Side-chain changes in a minibinder directed at a Thermoplasmata multidrug transporter

The target was a multidrug transporter from Thermoplasmata.

Target sequence: MKNRENMSAEDLRKESDWALFRERRQEWIGKYYTRLLTECAEDLYGPGTPSERFWNLEKHIREKKRILWRLDEFSRTTMHRVITDMLELNVITFADLEGFSDLFTECVKDALDMRKSIPD

Starting binder sequence: MSEEEEEEEEEEEFEEISEENKKILKKLYPAIVKMLIASGMNPEDVKEKKKDLKHNLGEIFFDLQYEQRAEKRR

Folding the sequences together gives this model.
């Protein structure tokens, strides 16, 4: 069983990154929910018949539910993917990653760039 | 060979492996998409699977880069 006295520098770096994610994730997820609620209000109070507005709202929530499930994952293993997703969605920027290790930040950037480089 | 020269050579080797990994993953994308289309999957489902595929390839690339870079720093 590892304790702090037996942790490698890599283990400490990973735990530091994880601690920052735990500290910041709720604020970041909140930004996405605020964006979603704003969009849903536009559906609800926007143009169209009451029936059209209801079904547009339902469709909007259904389509975003999948994204919300990915962003809400909370584990050391999925942290990098959640952060990469939030960067891709413009929920956060690389400035929001201040304090994360250089290794982690570099690999996240590489993964994001790789996603963007794939042609349709 | 000095320690600085050894570290510089290791970084160059790592970057070459990284670029090779990137090339391989980018070739897999169109091949898998071609298979999805050939299976007769409807266009809307293909569209969603392409999004998932891009995300999955990015996750694989992160894992390869992160583990390889971390291993060199141990």
């Amino acid at each position: 069983m590892k304790n702090r006295e037996n942790m490698s520098a890599e283990d400490l770096r990973k735990e530091s990154d994880w601690a920052l994610f735990r500290e910041r994730r709720q604020e970041w997820i909140g930004k996405y929910y605020t964006r979603l609620l704003t969009e849903c209000a536009e559906d609800l109070y926007g143009p169209g018949t009451p029936s059209e507005r209801f079904w547009n709202l339902e469709k909007h929530i259904r389509e975003k539910k999948r994204i919300l499930w990915r962003l809400d994952e909370f584990s050391r293993t999925t942290m990098h993917r959640v952060i990469t997703d939030m960067l891709e969605l413009n929920v956060i920027t690389f400035a929001d990653l201040e304090g994360f290790s250089d290794l982690f930040t570099e690999c996240v950037k590489d993964a994001l760039d790789m996603r963007k480089s794939i042609p349709d | 060979m000095s320690e600085e020269e050894e570290e510089e050579e290791e970084e160059e080797e790592f970057e070459e492996i990284s670029e090779e990994n990137k090339k391989i993953l980018k070739k897999l994308y169109p091949a898998i998409v071609k298979m999805l289309i050939a299976s007769g999957m409807n266009p809307e489902d293909v569209k969603e699977k392409k999004k998932d595929l891009k995300h999955n390839l990015g996750e694989i690339f992160f894992d390869l880069q992160y583990e390889q870079r971390a291993e060199k720093r141990r």

All structures and binding outcomes described here were computed predictions, not measured results.

1. The first mutant combined K26R/F62Q/A70I. In the starting binder, K26 on helix 1 lay against target S117, while on helix 2 F62 nestled among target H80, F104, C107 and V108, and A70 touched target E10. The mutant was inferior by the score, and the starting sequence remained the working design. No reliable binding arrangement emerged. Placing polar glutamine in a largely hydrophobic pocket was a plausible cause, although the three changes could not be separated.

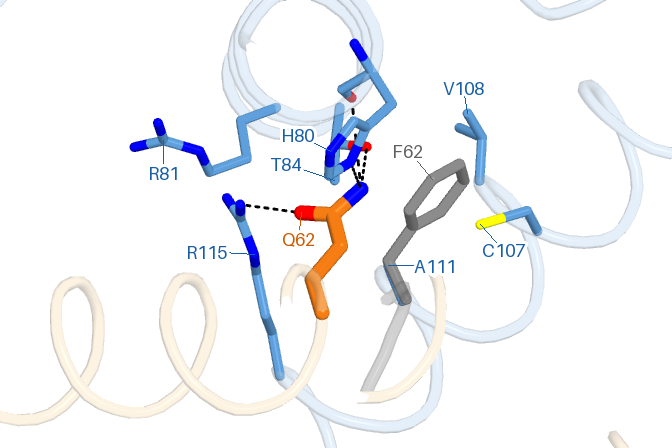
Binder change F62Q near target H80, C107 and V108, with the old side chain in gray, the new one in orange and target residues in blue. Each close-up shows one of several predicted models, with close polar atoms joined by dashes; only those that persist from model to model count as bonds in the text.

2. F62L alone replaced the binder ring that sat against target H80, F104, C107 and V108. The predicted loss was large, and the change was discarded. The binder could no longer be placed on the target with confidence. Since leucine is also hydrophobic, the pocket probably required the size and flat shape of phenylalanine as well as its nonpolar character.

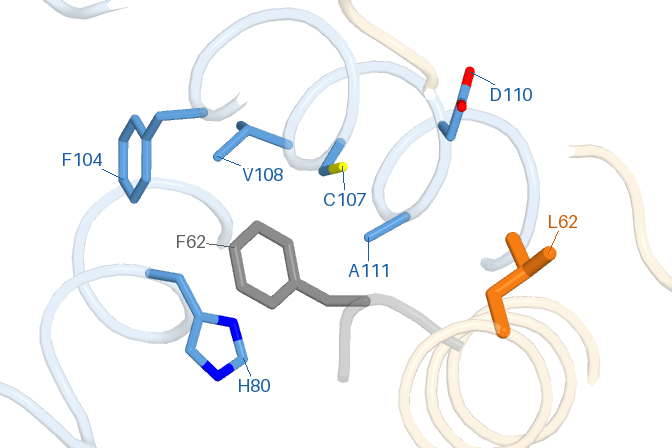
Binder change F62L, overlaid on the earlier design's pose, with target H80, F104, C107 and V108.

3. G58S added a small side chain to binder helix 2, where glycine had only grazed target A111, M114 and R115. Predicted affinity increased, and this mutant became the working design. The serine formed hydrogen bonds to target R115 and the backbone of A111. Nearby, binder K54 gained contact with target R115, while binder L57 drew away from target I118. The hydroxyl seemed small enough to fit this close approach and reach polar partners there.

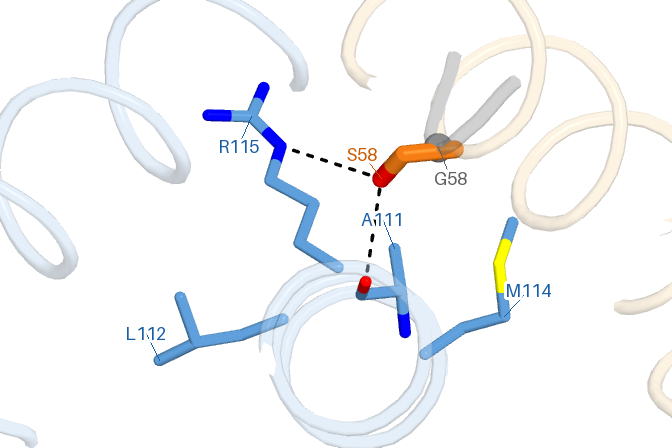
Binder change G58S beside target A111, L112, M114 and R115.

4. E48D/L57E/S58Q altered three positions on helix 2. Binder E48 had formed a salt bridge with target R66, L57 had brushed target M114 and I118, and S58 had hydrogen-bonded to target A111 and R115. The calculation strongly disfavored the combination, which was dropped. With no dependable model of the complex, the cause remained uncertain: glutamine may have been too long for position 58, or the charge at 57 unsuited to its nonpolar neighbors.

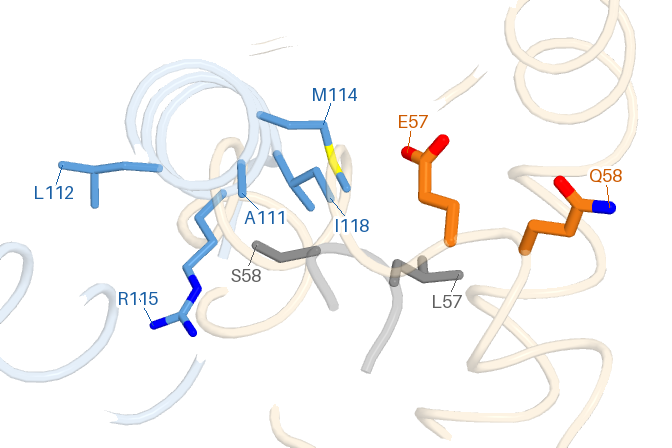
Binder changes S58Q and L57E, overlaid on the earlier design's pose, with target A111, M114, R115 and I118.

5. The next mutant carried E48K/S58T/F61H/D63L, all on helix 2. Binder E48 had paired with target R66, S58 had bonded to target A111 and R115, F61 had rested on target D110 and M114, and D63 had skimmed target H80. It was expected to be a weaker binder and was not retained. The R66 salt bridge disappeared, and binder T58 touched target M114 and R115 without serine's hydrogen bonds. Binder H61 hydrogen-bonded to target D110 and binder L63 met target H80, but these gains apparently did not offset the losses.

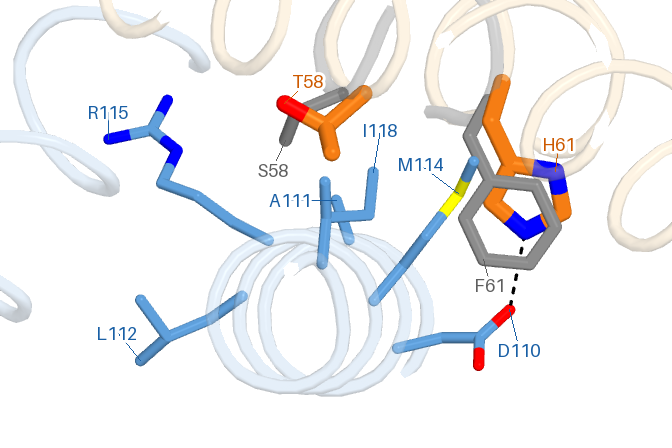
Binder changes S58T and F61H with target D110, A111, M114 and R115.

6. K22M exchanged a helix 1 lysine that leaned on target M114. The result was a predicted gain, and the change was carried forward. Methionine kept the same partner, and binder Q65 acquired a hydrogen bond to target D110. An uncharged, flexible side chain was probably a better neighbor for the target's nonpolar methionine.

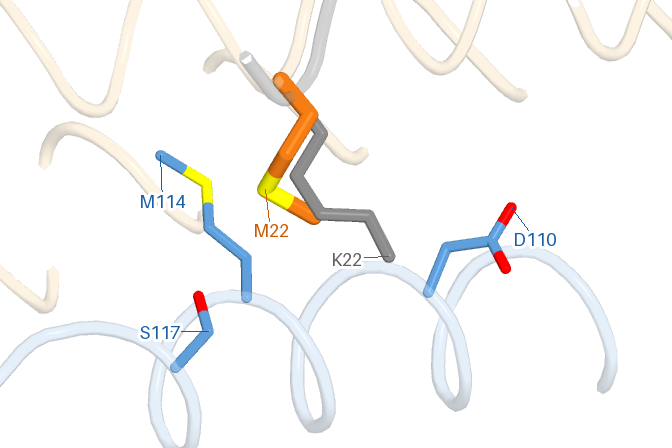
Binder change K22M near target D110, M114 and S117.

7. E59D shortened an acidic residue on helix 2 that had lain against target H80 and R81 and formed a salt bridge with the latter. This mutant was superior by the score and became the working design. Aspartate still touched both residues but lacked the salt bridge, while binder R69 gained contact with target C107. These contacts did not readily explain the improvement.

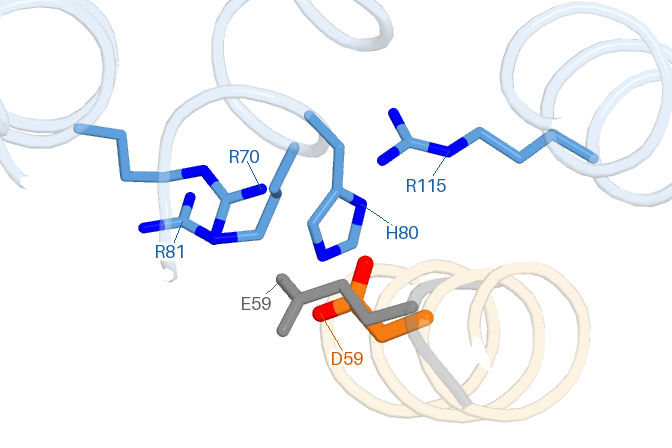
Binder change E59D among target R70, H80, R81 and R115.

8. E16K/F61M/Q65M involved both helices. Binder E16 had no persistent target partner, F61 covered target D110 and M114, and Q65 touched and hydrogen-bonded to target D110. The calculation favored the mutant, and all three changes were kept. Binder K16 stayed out of the interface, M61 reached target A111 as well as D110 and M114, and M65 lay against target D110 without the hydrogen bond. Binder M22 also extended to target D113 and S117. Flexible methionines may have fitted this target helix more closely, though no single change could be credited.

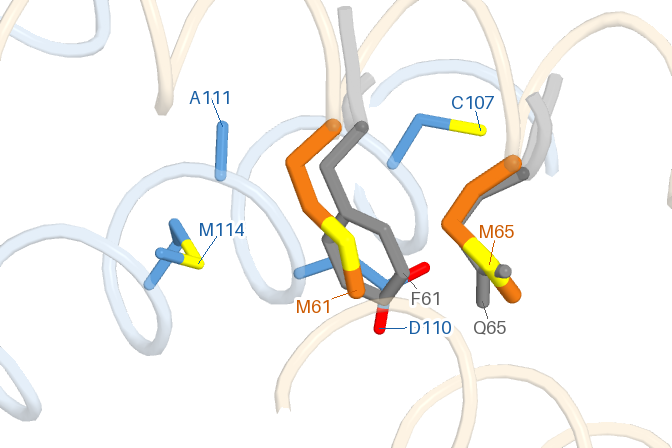
Binder changes F61M and Q65M alongside target C107, D110, A111 and M114.

9. K54R replaced a helix 2 lysine that formed salt bridges with target E88 and D120 and rested on R115 and I118. Predicted affinity was essentially unchanged, so the working design kept lysine. Arginine preserved those interactions and added hydrogen bonds to the backbone of target R115 and I118, while binder L57 lost contact with target M114. Either basic residue appeared able to serve this acidic site.

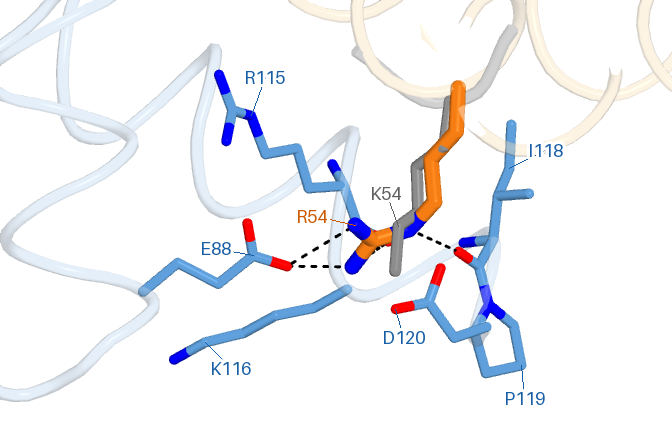
Binder change K54R with target E88, R115, I118 and D120.

10. P30N/K54R/H55L/Y66G joined the same arginine to three other changes. Binder P30, on helix 1, had no lasting target contact, and K54 bridged to target E88 and D120. Further along helix 2, H55 lay against target R70 and R115, and Y66 against target K14, L103 and C107. The mutant was expected to be a stronger binder and was adopted whole. Binder R54 again bonded to the target backbone, L55 kept histidine's partners, N30 made no steady contact, and G66 scarcely reached target C107. Because K54R alone had been neutral, the gain probably depended on the other changes, perhaps on leucine suiting the aliphatic stems of the target arginines. The contacts did not settle this.

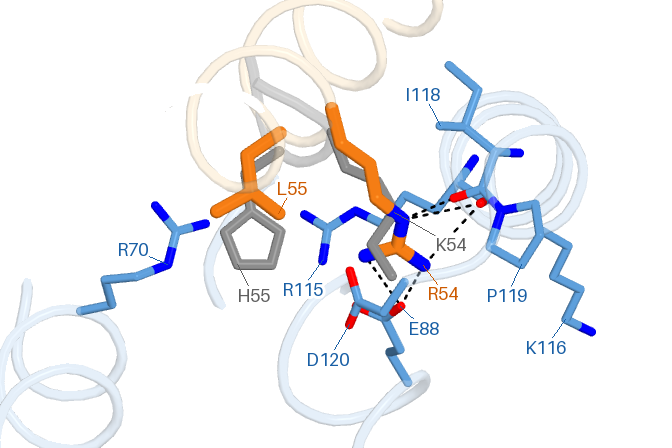
Binder changes K54R and H55L near target R70, E88, R115, I118 and D120.

11. F62H put a different aromatic ring into the pocket lined by target H80, F104, C107 and V108. Predicted affinity decreased sharply, and phenylalanine was retained. The calculation found no convincing placement for the mutant. Histidine is smaller and more polar, so together with F62L this suggested that the site needed a ring that was both large and hydrophobic.

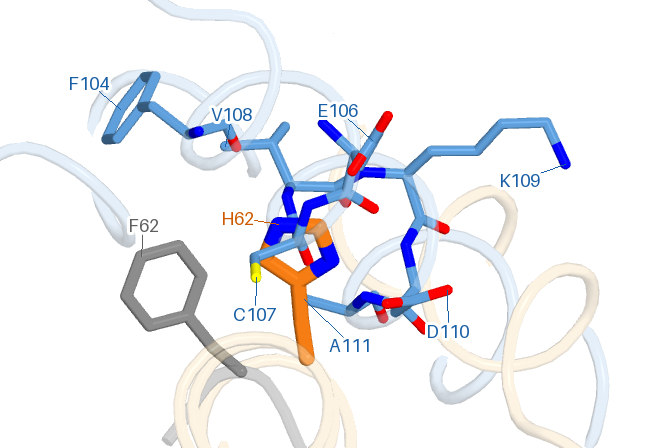
Binder change F62H, overlaid on the earlier design's pose, with target F104, C107 and V108.

12. S18R/R54F/A70V changed two peripheral residues and one closely engaged residue. Binder S18 on helix 1 had lightly touched target D110, as A70 on helix 2 had target L103. Binder R54 had paired with target E88 and D120 and bonded to the backbone of R115 and I118. Far inferior by the score, the mutant was set aside. Its position on the target was unresolved. Phenylalanine can make none of arginine's salt bridges or side-chain hydrogen bonds, which made R54F a likely but unproven cause.

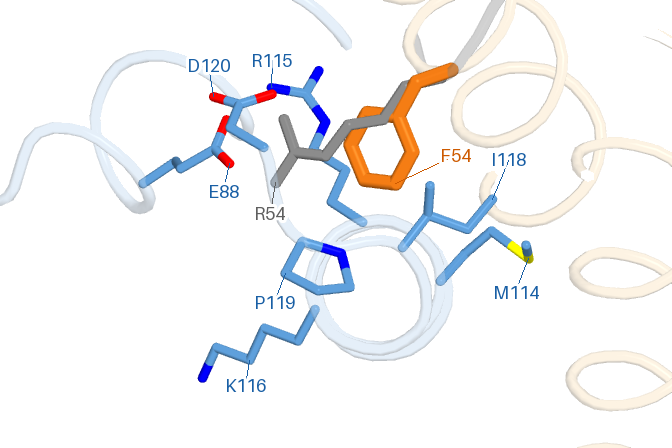
Binder change R54F, overlaid on the earlier design's pose, with target E88, R115, I118 and D120.

13. R69E reversed the charge of a helix 2 residue that rested on target L103 and formed salt bridges with E106 and D110. A large predicted loss followed, and the working design kept arginine. No trustworthy complex was obtained, most likely because attraction to the two target carboxylates had been turned into repulsion.

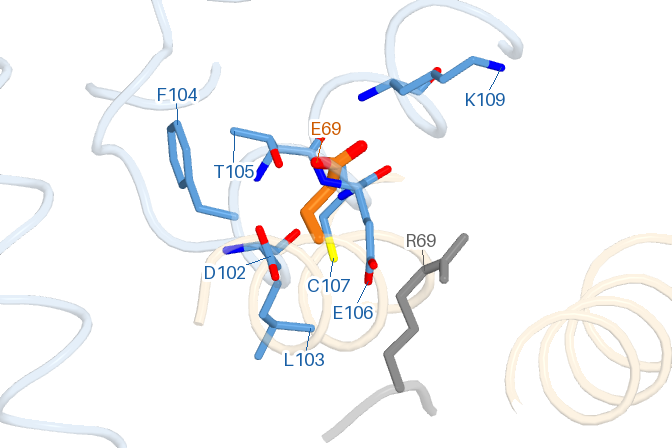
Binder change R69E, overlaid on the earlier design's pose, with target L103, E106 and C107.

14. L55Y/M61L/F62L altered the middle of helix 2. Binder L55 had contacted target R70 and R115, M61 had spanned target D110, A111 and M114, and F62 had filled the pocket around target F104. This mutant was expected to be a much weaker binder and was not carried forward. Its contacts could not be assigned reliably. F62L had been very costly in an earlier background and may have sufficed here, leaving the effects of the other two changes unknown.

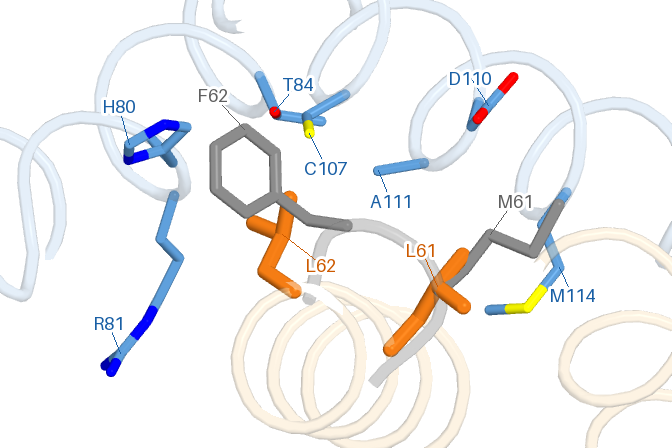
Binder changes F62L and M61L with target H80, C107, D110, A111 and M114.

15. E48R reversed the helix 2 charge that paired with target R66. The calculation neither favored nor disfavored it, and the working design stayed as it was. The new arginine had no stable target partner. The original salt bridge therefore seemed to contribute little, as is common for ion pairs exposed to water.

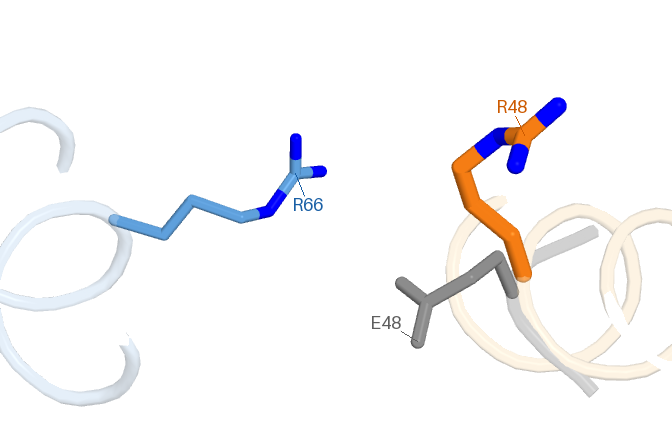
Binder change E48R and target R66.

16. Y29M replaced the helix 1 tyrosine that lay against target I118. Predicted affinity decreased steeply, and the change was rejected. The mutant had no well-defined bound arrangement. That small contact hardly explained so large an effect, although the rigid ring may have both covered the target isoleucine and supported the binder's own fold.

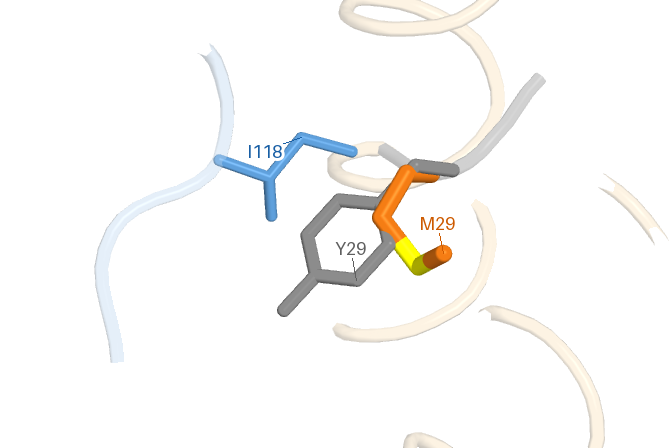
Binder change Y29M, overlaid on the earlier design's pose, with target I118.

17. S18D introduced an acid on helix 1, where serine had only just reached target D110. The mutant was disfavored by the calculation, so serine stayed. The aspartate sat close to target D110 and D113, and repulsion between like charges was the probable reason. Even a position at the margin of the interface could thus carry a penalty.

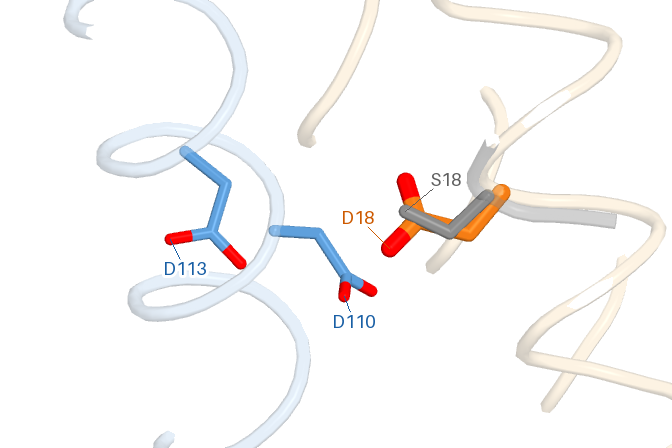
Binder change S18D beside target D110 and D113.

18. M65Y enlarged a helix 2 residue that rested on target D110. The outcome was a predicted loss, and methionine was kept. Tyrosine touched target L103, E106, C107 and D110 and hydrogen-bonded to E106. However, binder R69 lost its salt bridge to target D110 and its packing against E106, and binder R73 parted from target L103. The ring appeared to win its contacts at the expense of more valuable ones made by its neighbors.

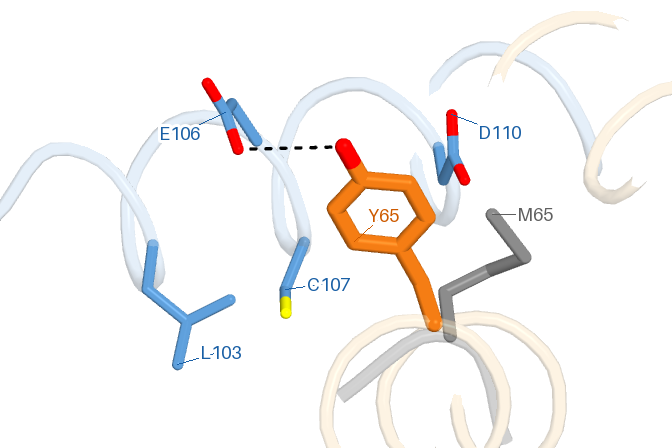
Binder change M65Y among target L103, E106, C107 and D110.

The best design overall was mutant 10, which had accumulated E16K/K22M/P30N/K54R/H55L/G58S/E59D/F61M/Q65M/Y66G. It was far superior to the starting binder by the score, and its interface was predicted with confidence.

Final binder sequence: MSEEEEEEEEEEEFEKISEENMKILKKLYNAIVKMLIASGMNPEDVKEKKKDLRLNLSDIMFDLMGEQRAEKRR

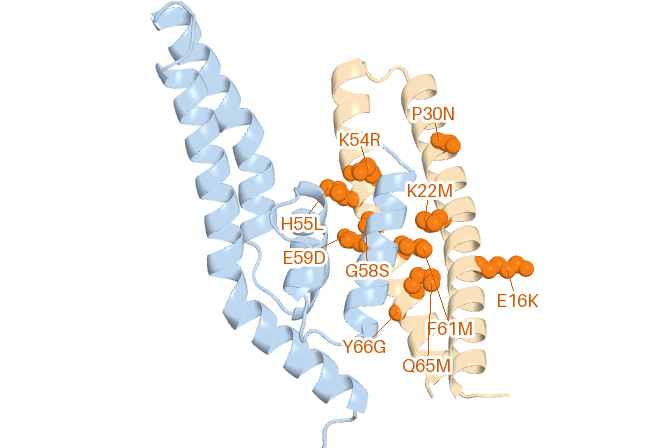
The whole final complex, with the target in pale blue, the binder in pale orange and side chains that differ from the start as orange spheres.

Taken together, the predictions favored a binder whose second helix carried most of the interface, with a hydrophobic center flanked by positive charges. At binder position 62 they favored phenylalanine, set against target H80, F104, C107 and V108. On one side they favored lysine or arginine at 54, facing target E88 and D120, and on the other arginine at 69, facing target E106 and D110. Between these, single changes supported a small hydrogen-bonding serine at 58, beside target A111 and R115, and aspartate over glutamate at 59. On helix 1, the preferred residues were methionine at 22 against target M114 and tyrosine at 29 against target I118. Leucine at 55 and methionines at 61 and 65 were favored only as parts of combinations, while the salt bridge from binder position 48 appeared dispensable.

The predictions argued against smaller or more polar residues at binder position 62, acids at 18 or 69, methionine at 29 and a bulky tyrosine at 65. Less directly, they also argued against side chains larger than serine at 58 and against removing the charge at 54. Added contacts did not by themselves ensure a predicted gain, particularly when they displaced those of a neighboring arginine.